# Mutating a minibinder against a methionine ABC transporter ATP-binding protein

The target is the methionine ABC transporter ATP-binding protein of *Streptomyces curacoi*, possibly just one domain of it.

Target sequence: MLRAHPLLLRELVERCETLRRRLASGGGAETRRQLEDVTYTLCVVTGTRQLDTALCGARQQLADAMTREQPLHR

Starting binder sequence: NNLSESATAMVFIILGMIESLRRIKSPSEEEKESIIRLREEVAEAIEKAELSEEEKKILKDLLMYYFKRLMERIEEAQ

Structure prediction before any mutation:
Amino acid sequence: MLRAHPLLLRELVERCETLRRRLASGGGAETRRQLEDVTYTLCVVTGTRQLDTALCGARQQLADAMTREQPLHR
Amino acid sequence: NNLSESATAMVFIILGMIESLRRIKSPSEEEKESIIRLREEVAEAIEKAELSEEEKKILKDLLMYYFKRLMERIEEAQ
Repeated sequence: MLRAHPLLLRELVERCETLRRRLASGGGAETRRQLEDVTYTLCVVTGTRQLDTALCGARQQLADAMTREQPLHR
Repeated sequence: NNLSESATAMVFIILGMIESLRRIKSPSEEEKESIIRLREEVAEAIEKAELSEEEKKILKDLLMYYFKRLMERIEEAQ
């Protein structure tokens, strides 16, 4: 399974979360189509078949990356 | 087993290209032909890139997916 670059994962997860919020707030067919597209992309770049698994994996990878990038000036 | 920086950049390029093409609301038949040629040119560029075979497959799959969705959207608008 390939691991996507953290920047790509962050972009895809943020886009997915934004679209899911829009859909919950009464988004239309275009919002649904865009969510399907982002879901497909996220699944492909994480090597998974389902959105929930892809999101879980992406969030874990991002959390790991952010832990390593904790501010040096704390 | 990470996606290389080159493959990642190509993912961003494909996504950006698709966003630009979505702005064409009612493409002419000549514009539709140009979109198809662009897809083929990008597919050839992916094949020639110094990427693993797995990376090439991922990029070609993404390319074909997004162009198919674009063309479907165009046909629905007509």

All structures and binding effects here are computed from a model's assessment of the interface, not measured.

## Y66H

Y66, on the binder's helix 3, packs against target D37 and hydrogen-bonds to its backbone and to target T41. Histidine here is predicted to be beneficial, and the variant becomes the template.

H66 keeps the packing and the T41 bond but loses the backbone bond. Binder R69 now packs on D37, while binder R22 loses its salt bridge to it. The smaller ring may leave R69 more room to settle.

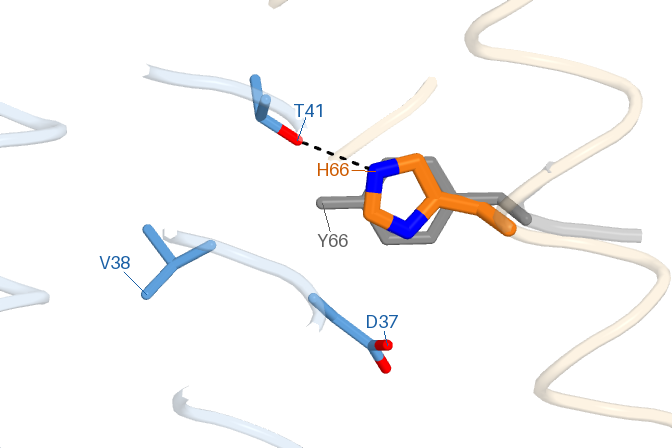
Y66H beside target D37, V38 and T41, with the old side chain gray, the new one orange and target residues blue. Here and below, any dashes link polar atoms that lie close in one sampled model; the text counts only contacts that most of the models share.

## E19D

E19, on the binder's helix 1, only grazes target R15. The aspartate variant is expected to be a stronger binder and is carried forward.

D19 forms a salt bridge with R15. The charge is unchanged, so the shorter side chain probably just positions its carboxylate better.

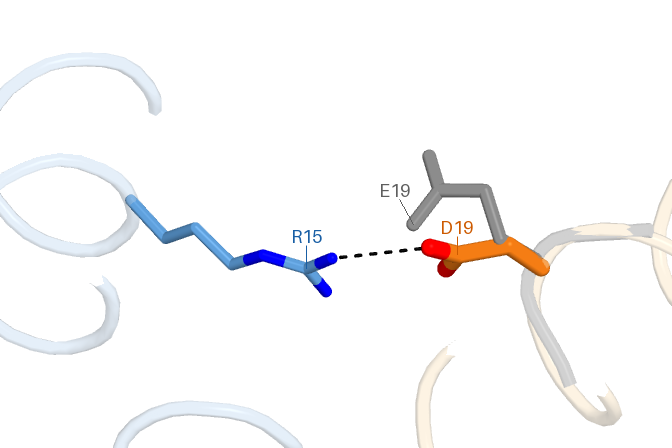
E19D beside target R15.

## E55D/R73A

On binder helix 3, E55 has no steady target contact, while R73 forms a salt bridge with target E30 but sits near the like-charged target R33. The pair is predicted to be beneficial, and both mutations join the template.

A73 packs on R33, D55 stays out of contact, and binder N2 and T8 pick up packing on target R3 and L8, respectively. Relieving repulsion may outweigh the lost salt bridge, though neither mutation is tested alone.

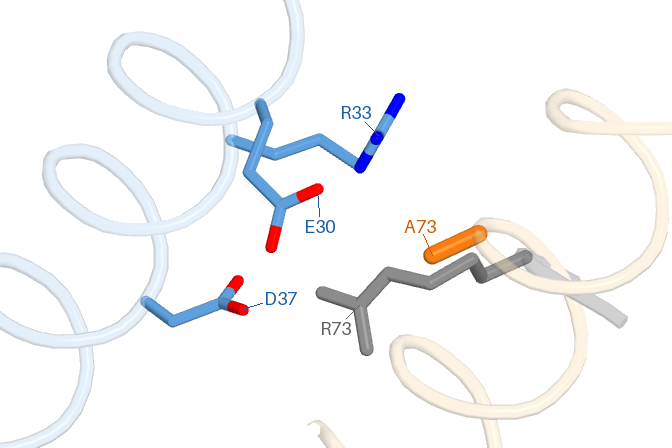
R73A with target E30, R33 and D37.

## V11I/V42M/K60L

Binder V11 packs on target L8 from helix 1, whereas V42 on helix 2 and K60 on helix 3 make no lasting target contact. A stronger binder is expected, so the template takes all three mutations.

I11 still packs on L8, M42 and L60 remain off the interface, and binder L3 gains packing on target A4. Isoleucine may fill the hydrophobic contact better, but the other mutations could equally act through the binder's fold.

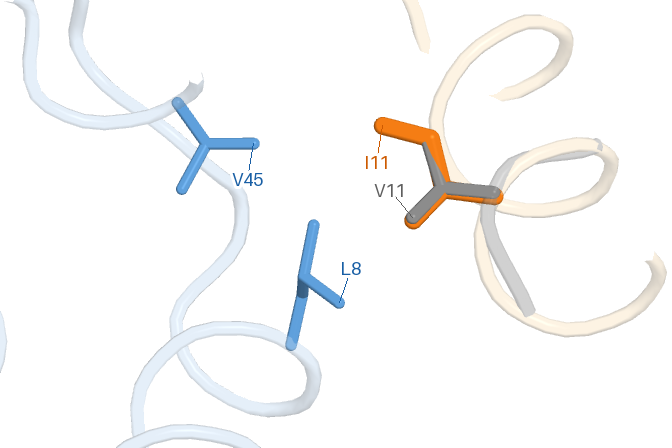
V11I near target L8 and V45.

## F12R

Binder F12 rests on target L7, L8 and E11. Arginine is predicted to be deleterious, and the template keeps F12.

R12 trades that packing for a salt bridge with E11, while binder L15 gains packing on target T41. An exposed charge pair apparently cannot replace a ring covering leucines.

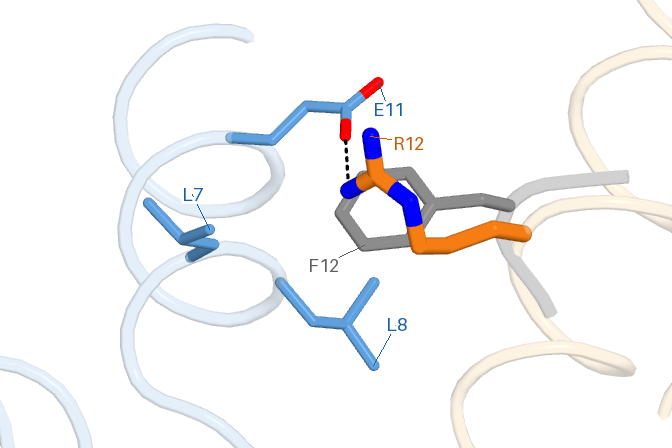
F12R with target L7, L8 and E11.

## R69T/E76S

On binder helix 3, R69 forms salt bridges with target E36 and D37 and packs on D37, while E76 pairs with target R33. This variant is expected to be a much weaker binder and is dropped.

T69 packs on and hydrogen-bonds to D37, S76 hydrogen-bonds to R33, and binder R22 regains its bridge to D37. Short, neutral side chains seem poor substitutes for complementary charges here, although each mutation's share is unknown.

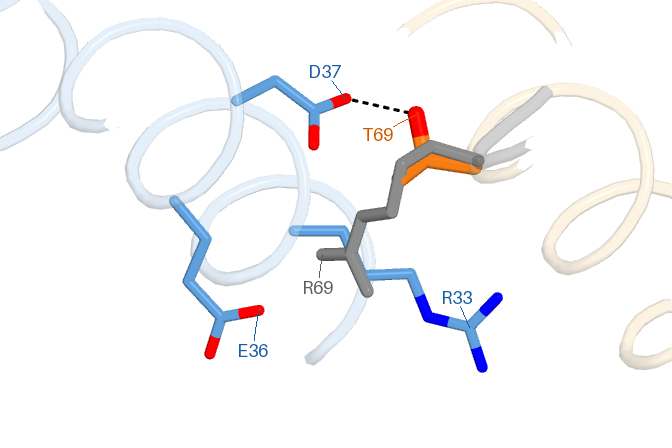
R69T with target R33, E36 and D37.

## E54M/L62E/R69K

Binder E54 brushes target L2, L62 packs on target Y40, T41 and V44, and R69 bridges target E36 and D37. Together the mutations are predicted to be strongly deleterious, leaving the template unchanged.

The model cannot place this variant confidently, so no new contacts can be read. A carboxylate on the largely hydrophobic patch under position 62 is a plausible cause, but the other mutations may contribute.

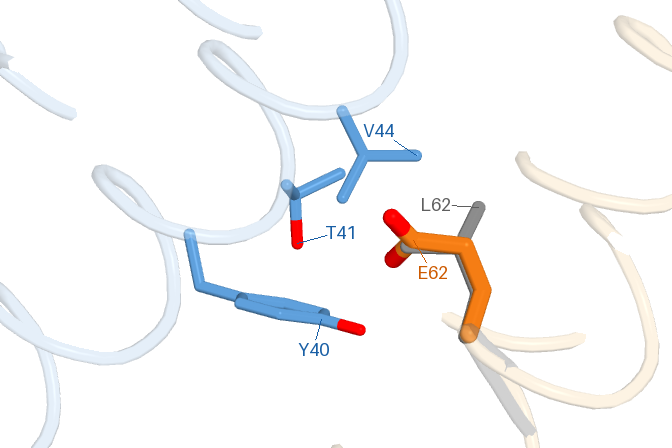
L62E with target Y40, T41 and V44, the variant overlaid on the template's pose.

## T8I/I58A/E76L

Binder T8 packs on target H5 and L8, I58 lightly touches target L2 and V44, and E76 pairs with target R33. The prediction is for a far weaker binder, which is set aside.

I8 adds packing on target A4, A58 loses contact, and L76 packs on R33 without a salt bridge. Binder L15 gains packing on target T41, but N1 and L3 lose their backbone hydrogen bonds to target R3, and N2 its packing there. Loosening this N-terminal loop may matter, though no single mutation can be blamed.

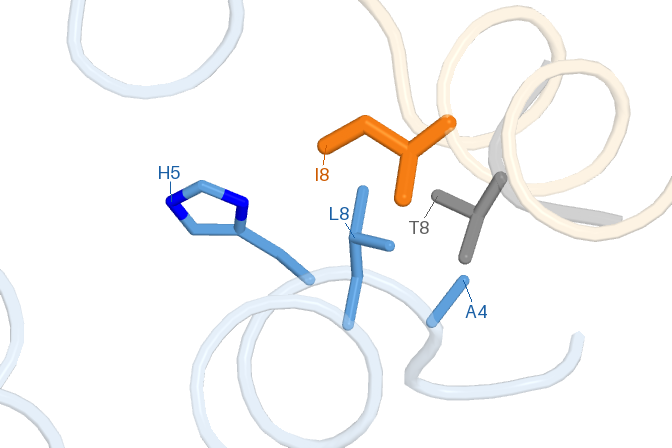
T8I with target A4, H5 and L8.

## L62K/Y65E/A73S

Binder L62 covers target Y40, T41 and V44, Y65 packs on target D37 and Y40 and hydrogen-bonds to D37, and A73 touches target R33. The combination is predicted to be severely deleterious and is not kept.

No reliable pose emerges. Lysine would bring charge to a hydrophobic patch and glutamate would face the acidic D37, so either could be costly.

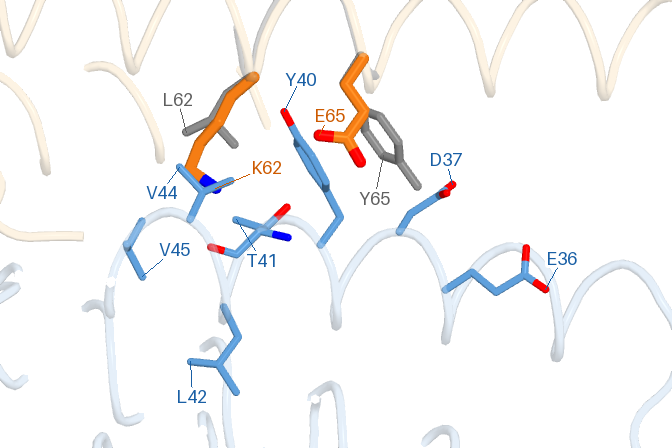
L62K and Y65E with target E36, D37, Y40, T41, L42, V44 and V45, the variant overlaid on the template's pose.

## F12I

Binder F12 lies across target L7, L8 and E11. With isoleucine, a much weaker binder is expected, so phenylalanine stays.

I12 hardly reaches L8, and binder T8 loses its packing there, although binder L15 gains contact with target T41. Hydrophobicity alone appears insufficient, and the position probably needs the ring's reach and breadth.

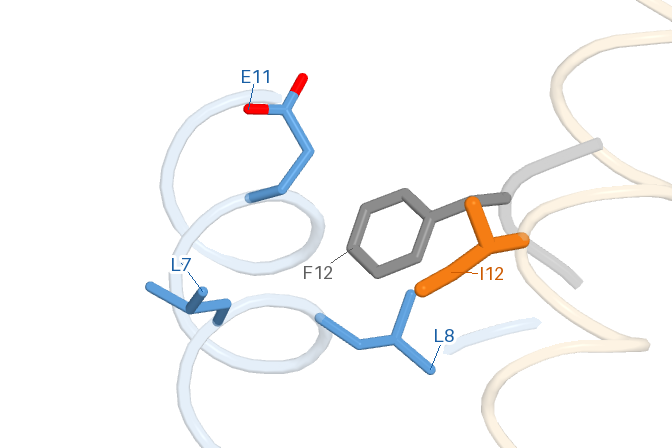
F12I with target L7, L8 and E11.

## L15S/L62Q

Binder L15 skims target L8, L12, R15 and T41 from helix 1, and L62 sits on target Y40, T41 and V44. The double mutation is predicted to be strongly deleterious, and the template stands.

The complex is too uncertain to assign contacts. Both mutations make a leucine polar, which could weaken the interface or the binder's own core.

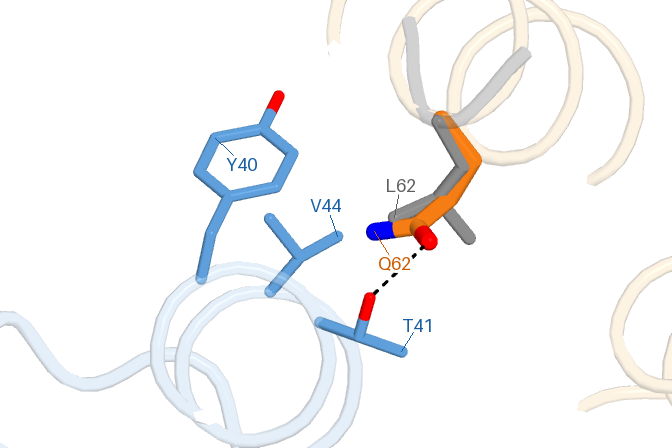
L62Q with target Y40, T41 and V44.

## Y65I/A73Y/E76K

Along binder helix 3, Y65 contacts target D37 and Y40, A73 packs on target R33, and E76 forms a salt bridge with it. This variant is expected to bind far more weakly and is discarded.

It has no dependable pose. Isoleucine lacks tyrosine's ring and hydroxyl, Y73 may crowd R33, and K76 could repel it, but these effects cannot be separated.

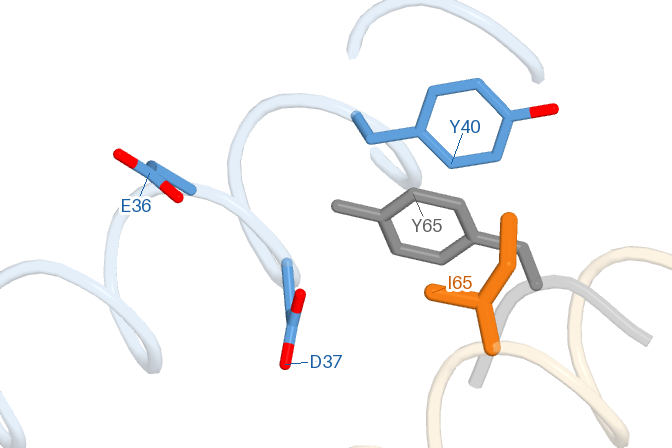
Y65I with target E36, D37 and Y40.

## L62F

Binder L62 packs against target Y40, T41 and V44. Phenylalanine alone is predicted to be highly deleterious, so the template retains leucine.

F62 touches the same residues, but binder N1 loses its backbone bond to target R3, and L3 its packing on target A4 and V45. The larger ring may shift the binder enough to unseat its N-terminus. Given the earlier charged and polar substitutions, this site seems sensitive to both size and polarity.

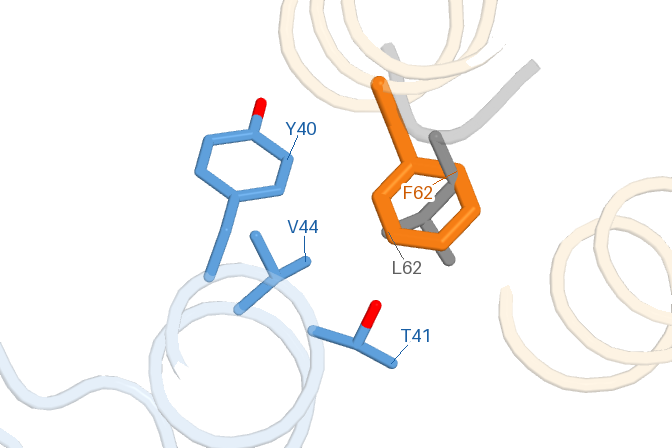
L62F with target Y40, T41 and V44.

## L3P/Y65L

Binder L3 makes a backbone hydrogen bond to target R3 and packs on target A4 and V45, while Y65 engages target D37 and Y40. A much weaker binder is expected, and neither mutation is retained.

The model finds no convincing arrangement. Proline has no backbone NH to donate, and leucine cannot hydrogen-bond to D37 as tyrosine does, so both ends of the interface may suffer.

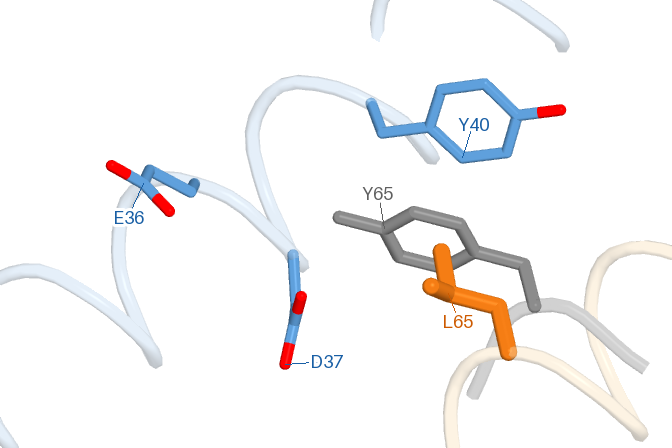
Y65L with target E36, D37 and Y40.

## R22L/I58W/A73W

In the template, R22 forms a salt bridge with target E30 and packs on target Q34, I58 grazes target L2 and V44, and A73 meets target R33. The set is predicted to be strongly deleterious and is left behind.

The binder's placement is uncertain. Losing the salt bridge or crowding the interface with tryptophans could each account for this.

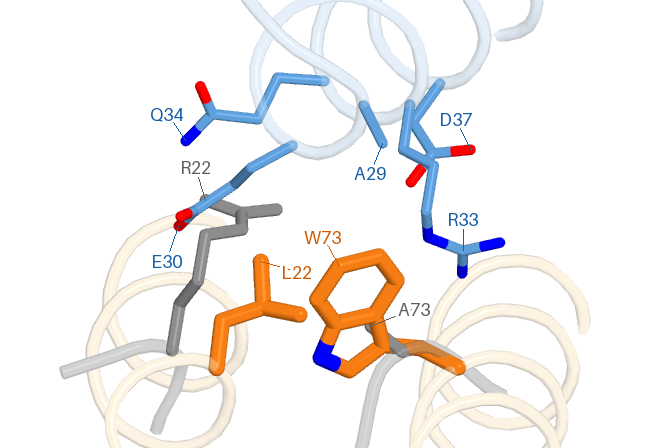
A73W and R22L with target A29, E30, R33, Q34 and D37.

## F12S

The ring of binder F12 spans target L7, L8 and E11. Serine is expected to give a far weaker binder, and the template is unchanged.

S12 scarcely touches L8. Binder L15 gains packing on target T41, but L62 loses target V44 and R22 approaches the like-charged target R15. Every replacement tried at position 12 gives up the broad packing, and arginine's salt bridge may explain its milder cost.

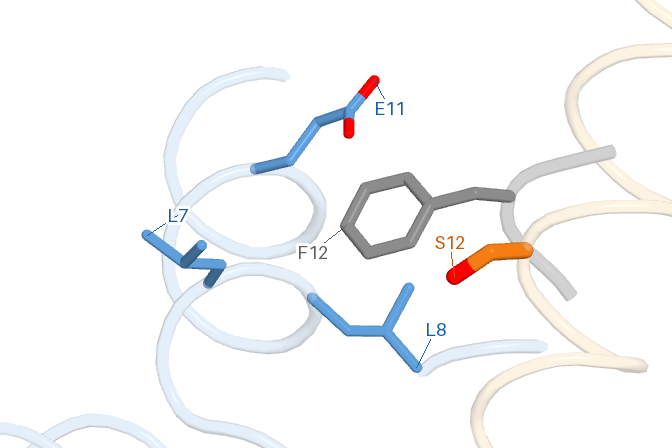
F12S with target L7, L8 and E11.

## E72N

E72, on binder helix 3, has no steady contact with the target. Asparagine is predicted to be neutral and is not adopted.

N72 also stays clear, which likely explains the tolerance. Binder F12 loses its packing on target L7 at no evident cost.

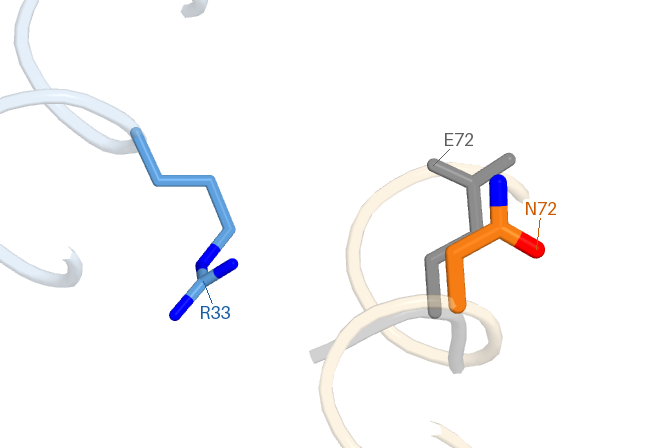
E72N with target R33.

## N1Y

Binder N1 hydrogen-bonds to target R3, backbone to backbone. The tyrosine variant is expected to bind about as well as the template, which keeps N1.

Y1 preserves the bond and adds packing on target L2. The backbone probably matters more than the side chain here.

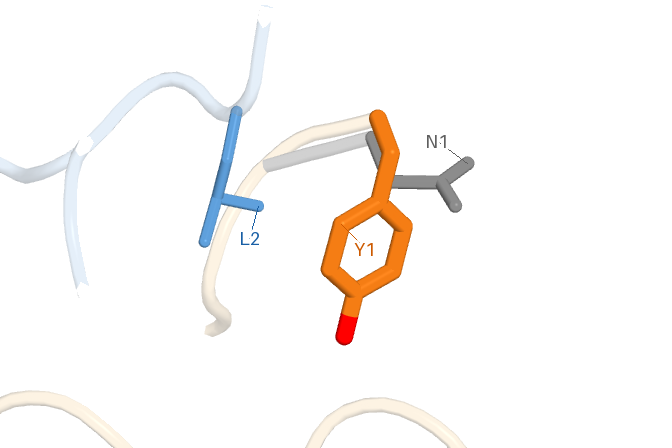
N1Y beside target L2.

## The final design

The best design carries V11I/E19D/V42M/E55D/K60L/Y66H/R73A. It has a confidently modelled interface and is expected to be a much stronger binder than the starting design.

Final binder sequence: NNLSESATAMIFIILGMIDSLRRIKSPSEEEKESIIRLREEMAEAIEKAELSEEDKKILLDLLMYHFKRLMEAIEEAQ

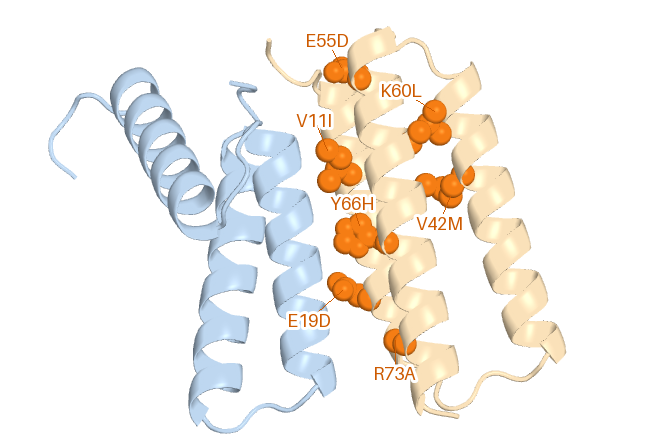
The final complex, with the target pale blue, the binder pale orange and the mutated side chains as orange spheres.

## What this target wants from a binder

The predictions favor well-fitted hydrophobic side chains at two binder positions: phenylalanine at 12, over target L7, L8 and E11, and leucine at 62, on target Y40, T41 and V44. Single mutations support both. Binder T8 and I11 add packing on target L8, while the N-terminal loop pairs its backbone with target R3.

Elsewhere they favor complementary polar groups. Binder D19 faces target R15, and H66 hydrogen-bonds to target T41. The modelled interface also uses binder Y65 on target D37 and Y40, R69 on target E36 and D37, R22 on target E30, and A73 and E76 beside target R33, though the evidence for these comes from combined mutations.

The predictions argue against giving up the ring at 12, adding bulk or probably polarity at 62, placing positive charge near target R33, and disturbing the N-terminal backbone bonds. Binder positions 1 and 72 appear more forgiving.